Shaping a nanobody against a winged helix domain

How does a binder hold a surface where charged, polar and oily side chains lie together across helices and strands? It has to cover the oily groups while leaving the polar ones a partner or access to water. Here a nanobody faces that problem on a bacterial winged helix DNA-binding domain-containing protein. All structures and effects on binding are a model's predictions, not measurements.

Target sequence: MDINSIPDIFQSKLRIAIVAALITGEKTFKEVKEVTGATDGNLSIHLSKLEGAGYIEIYKDFFNNKPRTRYNLTDKGKSEFVEYVNKLDSIIKSHGFHN

Starting nanobody: DVQLVESGGGLVQPGGSLRLSCVASGFIIENRLMGWVRQAPGKGLEWVSDISSSGRTQYADSVKGRFAISRDNAKNTLYLQMNRLKPEDTAVYYCARHSAAPDGFTDEDSFIAGQGTQVTVSS

Residues are numbered sequentially along each chain, not by an antibody scheme. Each round edits the working design, the best nanobody so far, and is compared with it.

What happens with F105N and T106I? The variant underperforms badly in silico and has no reliable pose. Binder Phe105 originally rests against target Phe29, Asp40 and Ser44, and binder Thr106 against target Gly41 and Ile45. Losing the aromatic ring may matter, but either edit could be responsible.

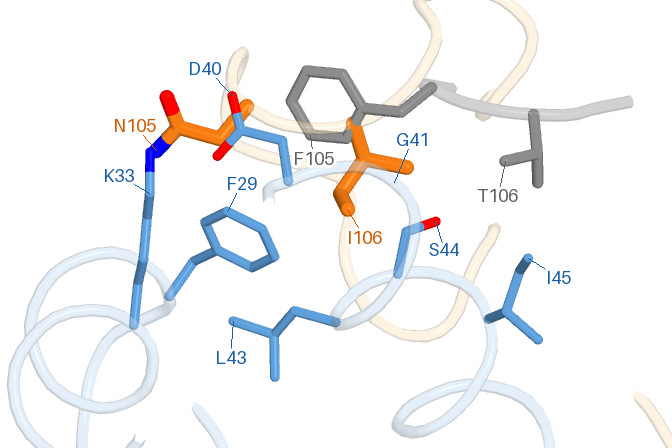
F105N and T106I overlaid near target Phe29, Ser44 and Ile45, with old side chains gray, new ones orange and target residues blue. The close-ups each come from a single predicted structure, whose polar contacts are dashed; a bond that most other predictions lack is treated as absent in the text.

How does P102G fare? It is predicted to be very harmful. Binder Pro102 lies against target Phe29 and Thr69, whereas the glycine variant cannot be placed with confidence. Glycine removes both the ring's surface and its backbone restraint, and either loss could explain this.

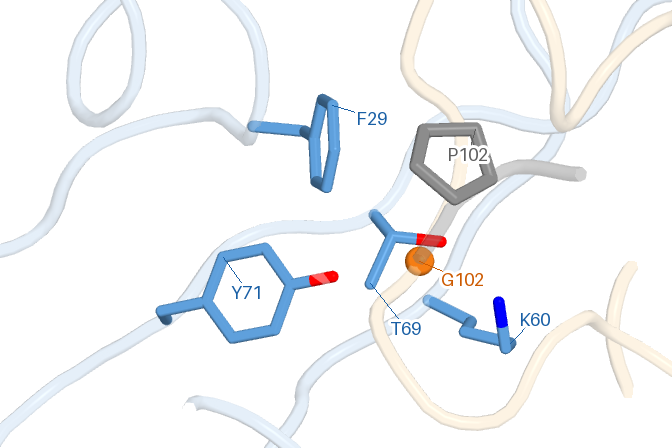
P102G beside target Phe29, Lys60, Thr69 and Tyr71.

What about F105R with T106Q? This variant is far less likely to bind, by the model, and its pose is uncertain. Long, polar side chains may be poor replacements for the packing around target Phe29 and Ile45.

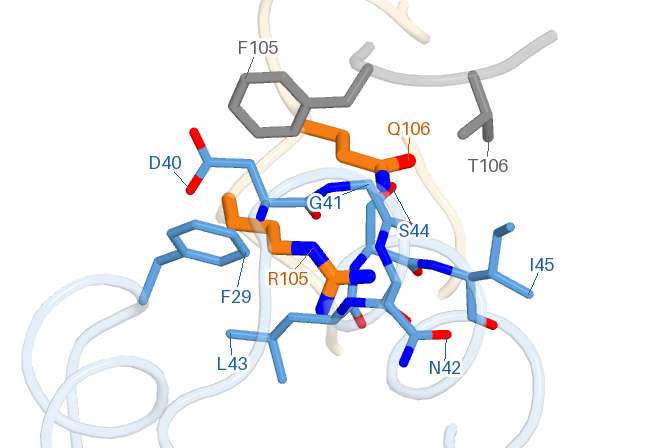
F105R and T106Q overlaid near target Phe29, Asp40 and Ile45.

What do N31D and A100G do? Together they are predicted to be very harmful, leaving no dependable pose. Binder Asn31 only grazes target Glu51 and Gly52, while binder Ala100 sits against target Leu47 and Ser48. Aspartate might repel the glutamate, and glycine gives up a packing methyl group.

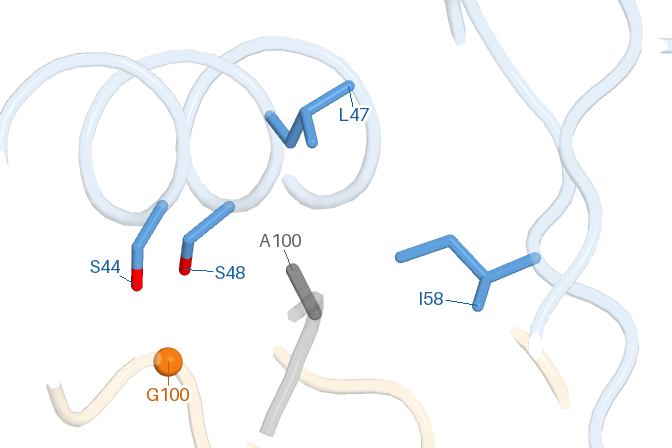
A100G overlaid near target Ser44, Leu47, Ser48 and Ile58.

How do two leucines, P102L and F105L, compare? They underperform by a wide margin in silico, with no clear placement. Both original binder rings touch target Phe29. Leucine is also hydrophobic, so oiliness alone seems insufficient to replace the pair.

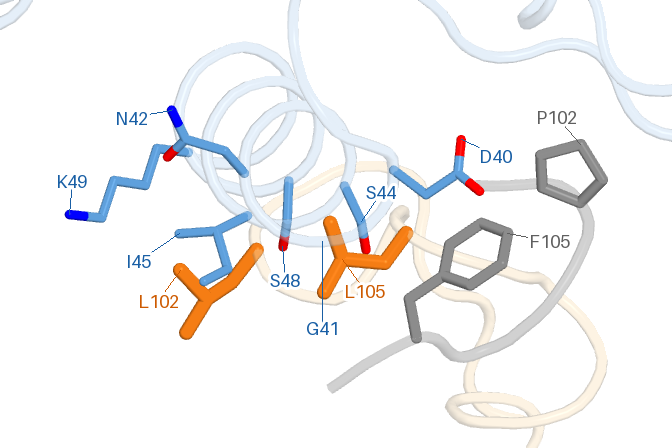
P102L and F105L overlaid near target Asp40, Ser44 and Ile45.

What follows from L33W and S54Y? Binding becomes much less likely, by the model, and no convincing complex emerges. Binder Leu33 fits against target Ile58 and Lys60, and binder Ser54 hydrogen-bonds to target Glu57. Large aromatics may crowd this strand.

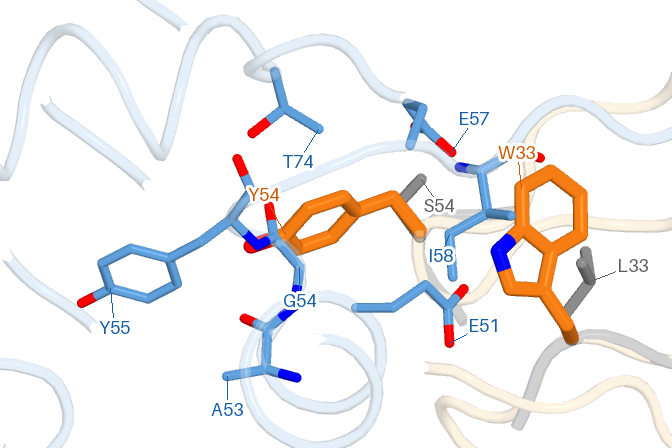
L33W and S54Y overlaid near target Glu51, Glu57 and Ile58.

And S52I with H98T? The pair is predicted to be strongly harmful, and its contacts cannot be trusted. Binder Ser52 makes a hydrogen bond to target Glu57 that isoleucine's side chain cannot supply. Threonine may also cover less of target Lys60 than binder His98 does.

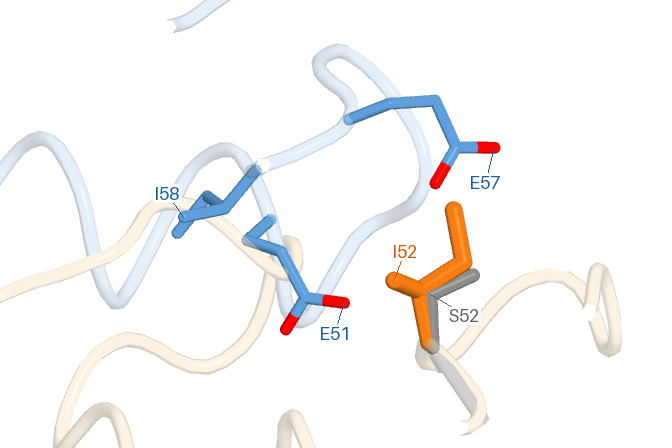
S52I overlaid near target Glu51, Glu57 and Ile58.

What does G104S bring? It outperforms the starting nanobody in silico and enters the working design. Binder Gly104 has no lasting target contact, and serine only brushes target Pro67, but much changes elsewhere. Binder Asn31 now meets target Gly54, and binder Arg32 hydrogen-bonds to target Ser48. Binder Ala101 leaves target Phe29 and Ser44, while binder Phe105 moves from target Phe29 to Lys60, Asp61, Phe62 and Pro67. Serine, being less flexible than glycine, may favor a different loop shape.

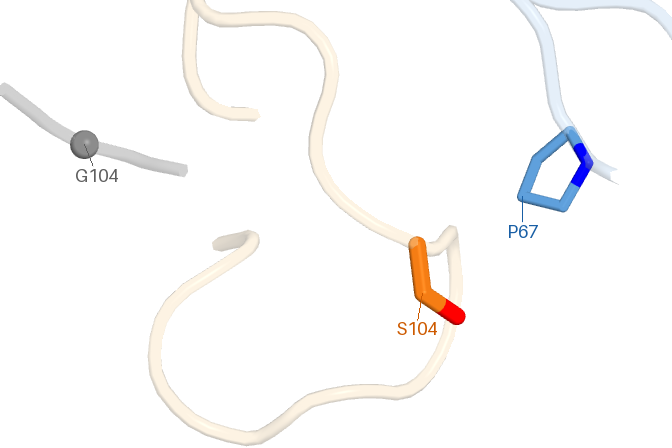
G104S near target Pro67, with the old binder laid onto the new pose.

How do L33N and Q58R perform? They underperform severely in silico, without a settled pose. Binder Leu33 lies along target Ile58, Tyr59 and Lys60, and binder Gln58 hydrogen-bonds to that lysine's backbone. Asparagine may be too polar for this packing, or arginine may repel the lysine.

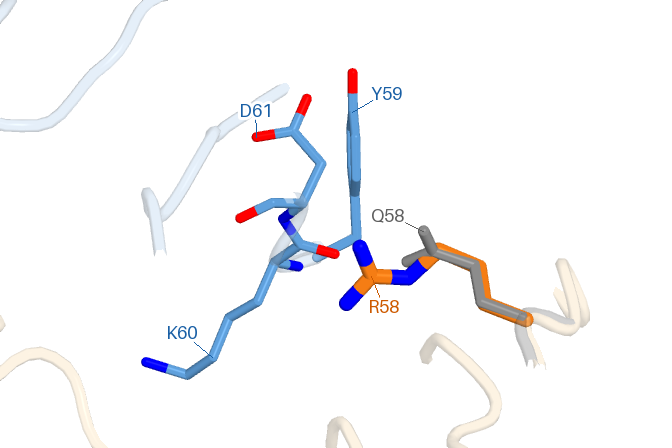
Q58R overlaid near target Tyr59, Lys60 and Asp61.

What does a larger ring, F105W, do? It is predicted to be harmless but no real help, so it is not kept. Tryptophan retains the contacts with target Lys60, Asp61 and Phe62 and loses Pro67. Extra aromatic surface apparently adds little.

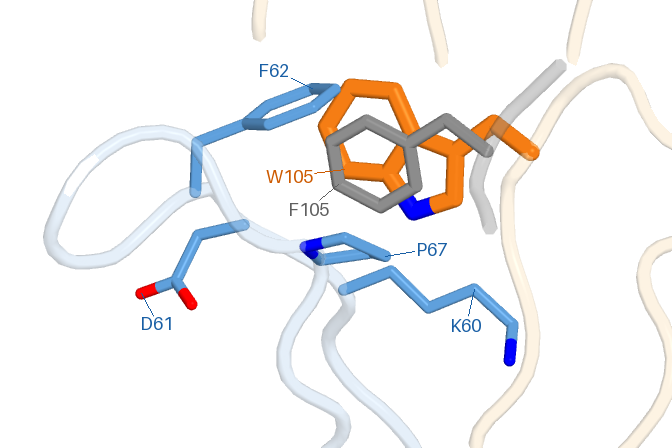
F105W beside target Lys60, Asp61, Phe62 and Pro67.

What comes of F105L with E108R? The pair is predicted to be very helpful, and both edits join Ser104 in the working design. Of the phenylalanine's partners, binder Leu105 keeps only target Lys60, and binder position 108 has no steady contact before or after. Elsewhere, binder Gln58 gains packing and a hydrogen bond with target Tyr59, and the backbone of binder Asp103 bonds to target Lys60. A resettled loop or the altered charge could contribute, but neither edit is tested alone.

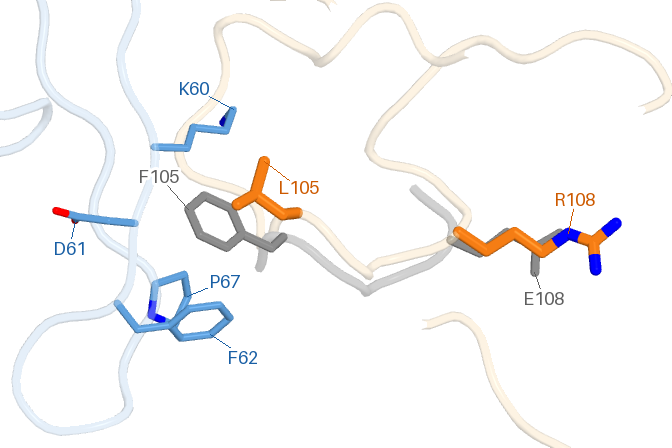
F105L and E108R with target Lys60, Asp61, Phe62 and Pro67.

How does the isomer swap L33I turn out? The nanobody is far less likely to bind, by the model, and has no trustworthy pose. Binder Leu33 nestles against target Ile58 and Lys60 while its backbone bonds to target Glu51. Isoleucine branches closer to the backbone, which may spoil that fit.

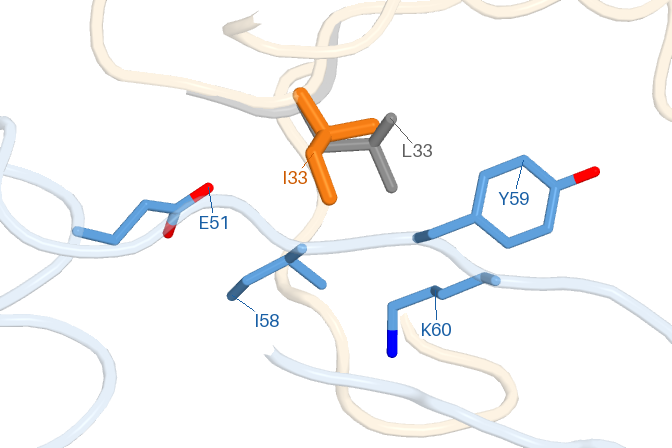
L33I overlaid near target Glu51, Ile58 and Lys60.

What is the effect of A101L? It underperforms in silico. Leucine keeps alanine's backbone bond to target Lys60 and adds packing on target Phe29 and Ser44. However, binder Gln58 loses its hold on target Tyr59, which binder Ser52 now touches. The local gain may come at the expense of fit along the strand.

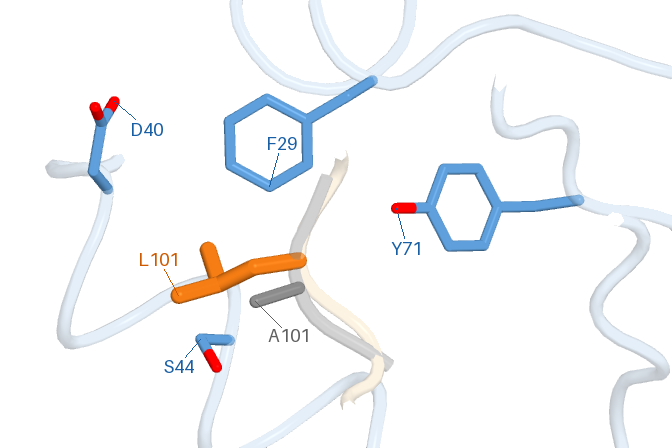
A101L beside target Phe29, Asp40, Ser44 and Tyr71.

Where do D50G and S99K lead? They are predicted to be harmful. Binder Asp50 skims target Lys60 and the backbone of binder Ser99 bonds to it, but neither replacement keeps a steady contact. Binder Ser104 also loses target Pro67. A looser hold on the lysine is a plausible cause.

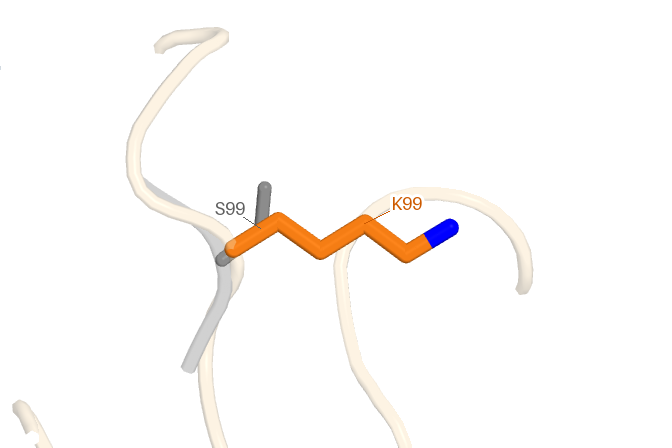
S99K, with no target residue near enough to be drawn.

What about Q58F and D103V? Binding is less likely, by the model. Binder Phe58 still touches target Tyr59 but lacks glutamine's hydrogen bonds to target Tyr59 and Lys60, while binder Val103 keeps its backbone bond to that lysine. Binder Ser52 trades its bond to target Glu57 for packing on the tyrosine. The lost polar links may explain the decline.

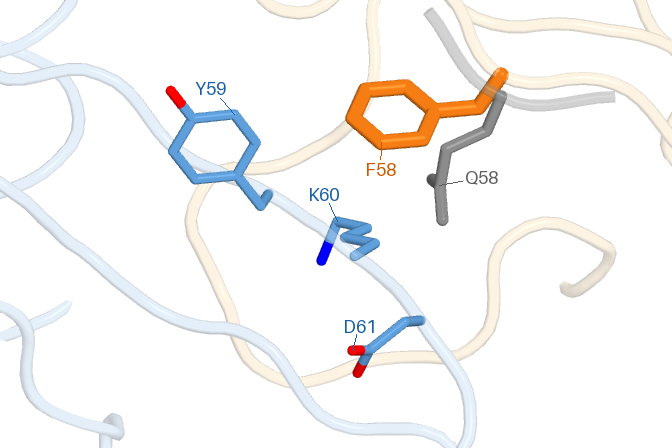
Q58F beside target Tyr59, Lys60 and Asp61.

How do R32N and A101V fare? They underperform heavily in silico, leaving the pose unresolved. Binder Arg32 bonds to target Ser48 and forms a salt bridge with target Glu51, which neutral asparagine cannot do. Valine might also disturb the backbone bond from binder position 101 to target Lys60.

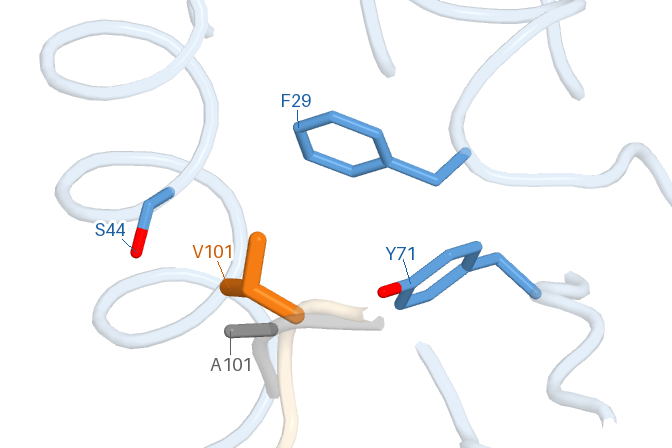
A101V beside target Phe29, Ser44 and Tyr71.

What happens with R32Y and S53I? The combination is predicted to be very harmful, with no secure placement. Tyrosine cannot replace the salt bridge to target Glu51. Binder Ser53 lightly touches target Ile56, Glu57 and Thr74, where isoleucine may be too bulky.

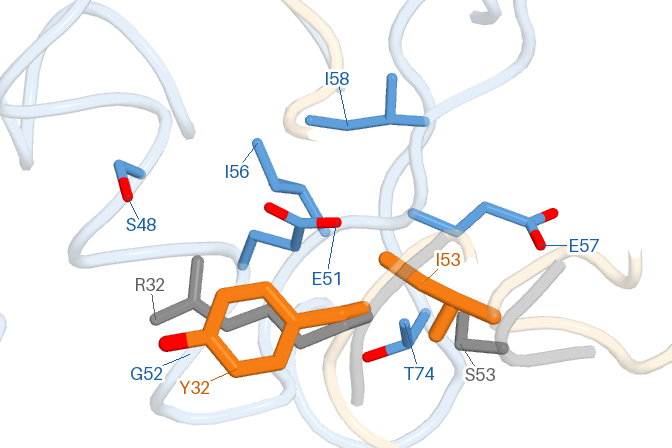
R32Y and S53I overlaid near target Ser48, Glu51, Glu57 and Thr74.

What do S54N and S99M change? They make binding much less likely, by the model, and the pose is again doubtful. Binder Ser54 bonds to target Glu57 through both side chain and backbone, and binder Ser99 to target Lys60 through its backbone. Larger residues may prevent such close approaches.

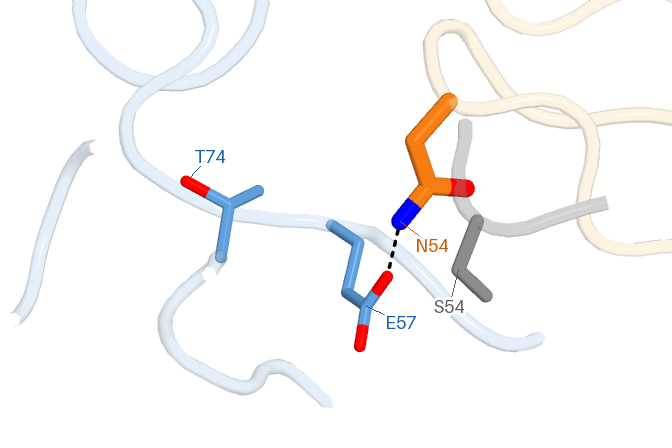
S54N beside target Glu57 and Thr74.

Which design comes out best? The nanobody carrying G104S, F105L and E108R far outperforms the start in silico, although its predicted interface is only moderately confident.

Final nanobody: DVQLVESGGGLVQPGGSLRLSCVASGFIIENRLMGWVRQAPGKGLEWVSDISSSGRTQYADSVKGRFAISRDNAKNTLYLQMNRLKPEDTAVYYCARHSAAPDSLTDRDSFIAGQGTQVTVSS

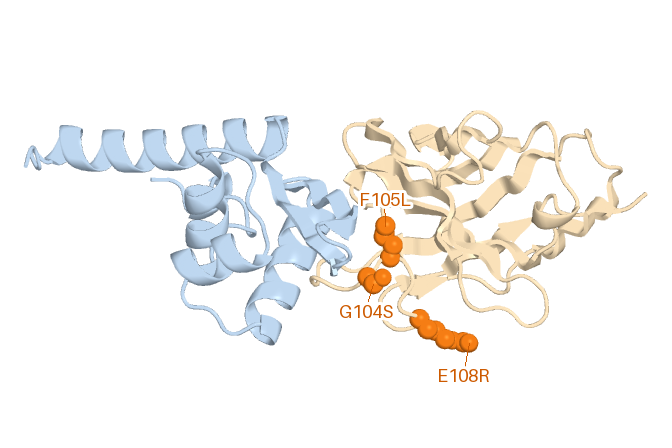
The final complex, with the target pale blue, the binder pale orange and the side chains changed by G104S, F105L and E108R as orange spheres.

What does this target want from a binder? The predictions favor polar partners along its strand: binder Ser52, Ser54 and Arg56 for target Glu57, and binder Gln58 for target Tyr59 and Lys60. That lysine also takes backbone hydrogen bonds from binder Ser99, Ala101 and Asp103, and packing from binder Leu33, His98 and Leu105. On the helices, they favor a long, positive binder Arg32 for target Ser48 and Glu51, a small binder Ala100 against target Leu47, and a rigid binder Pro102 against target Phe29. Further along the binder's loop, they prefer serine at 104, and leucine at 105 together with arginine at 108.

The clearest things to avoid in the binder, each predicted to be harmful alone, are isoleucine at 33, leucine at 101 and glycine at 102. Paired edits also argue, less directly, against replacing Arg32 or Gln58 or enlarging the hydrogen-bonding serines.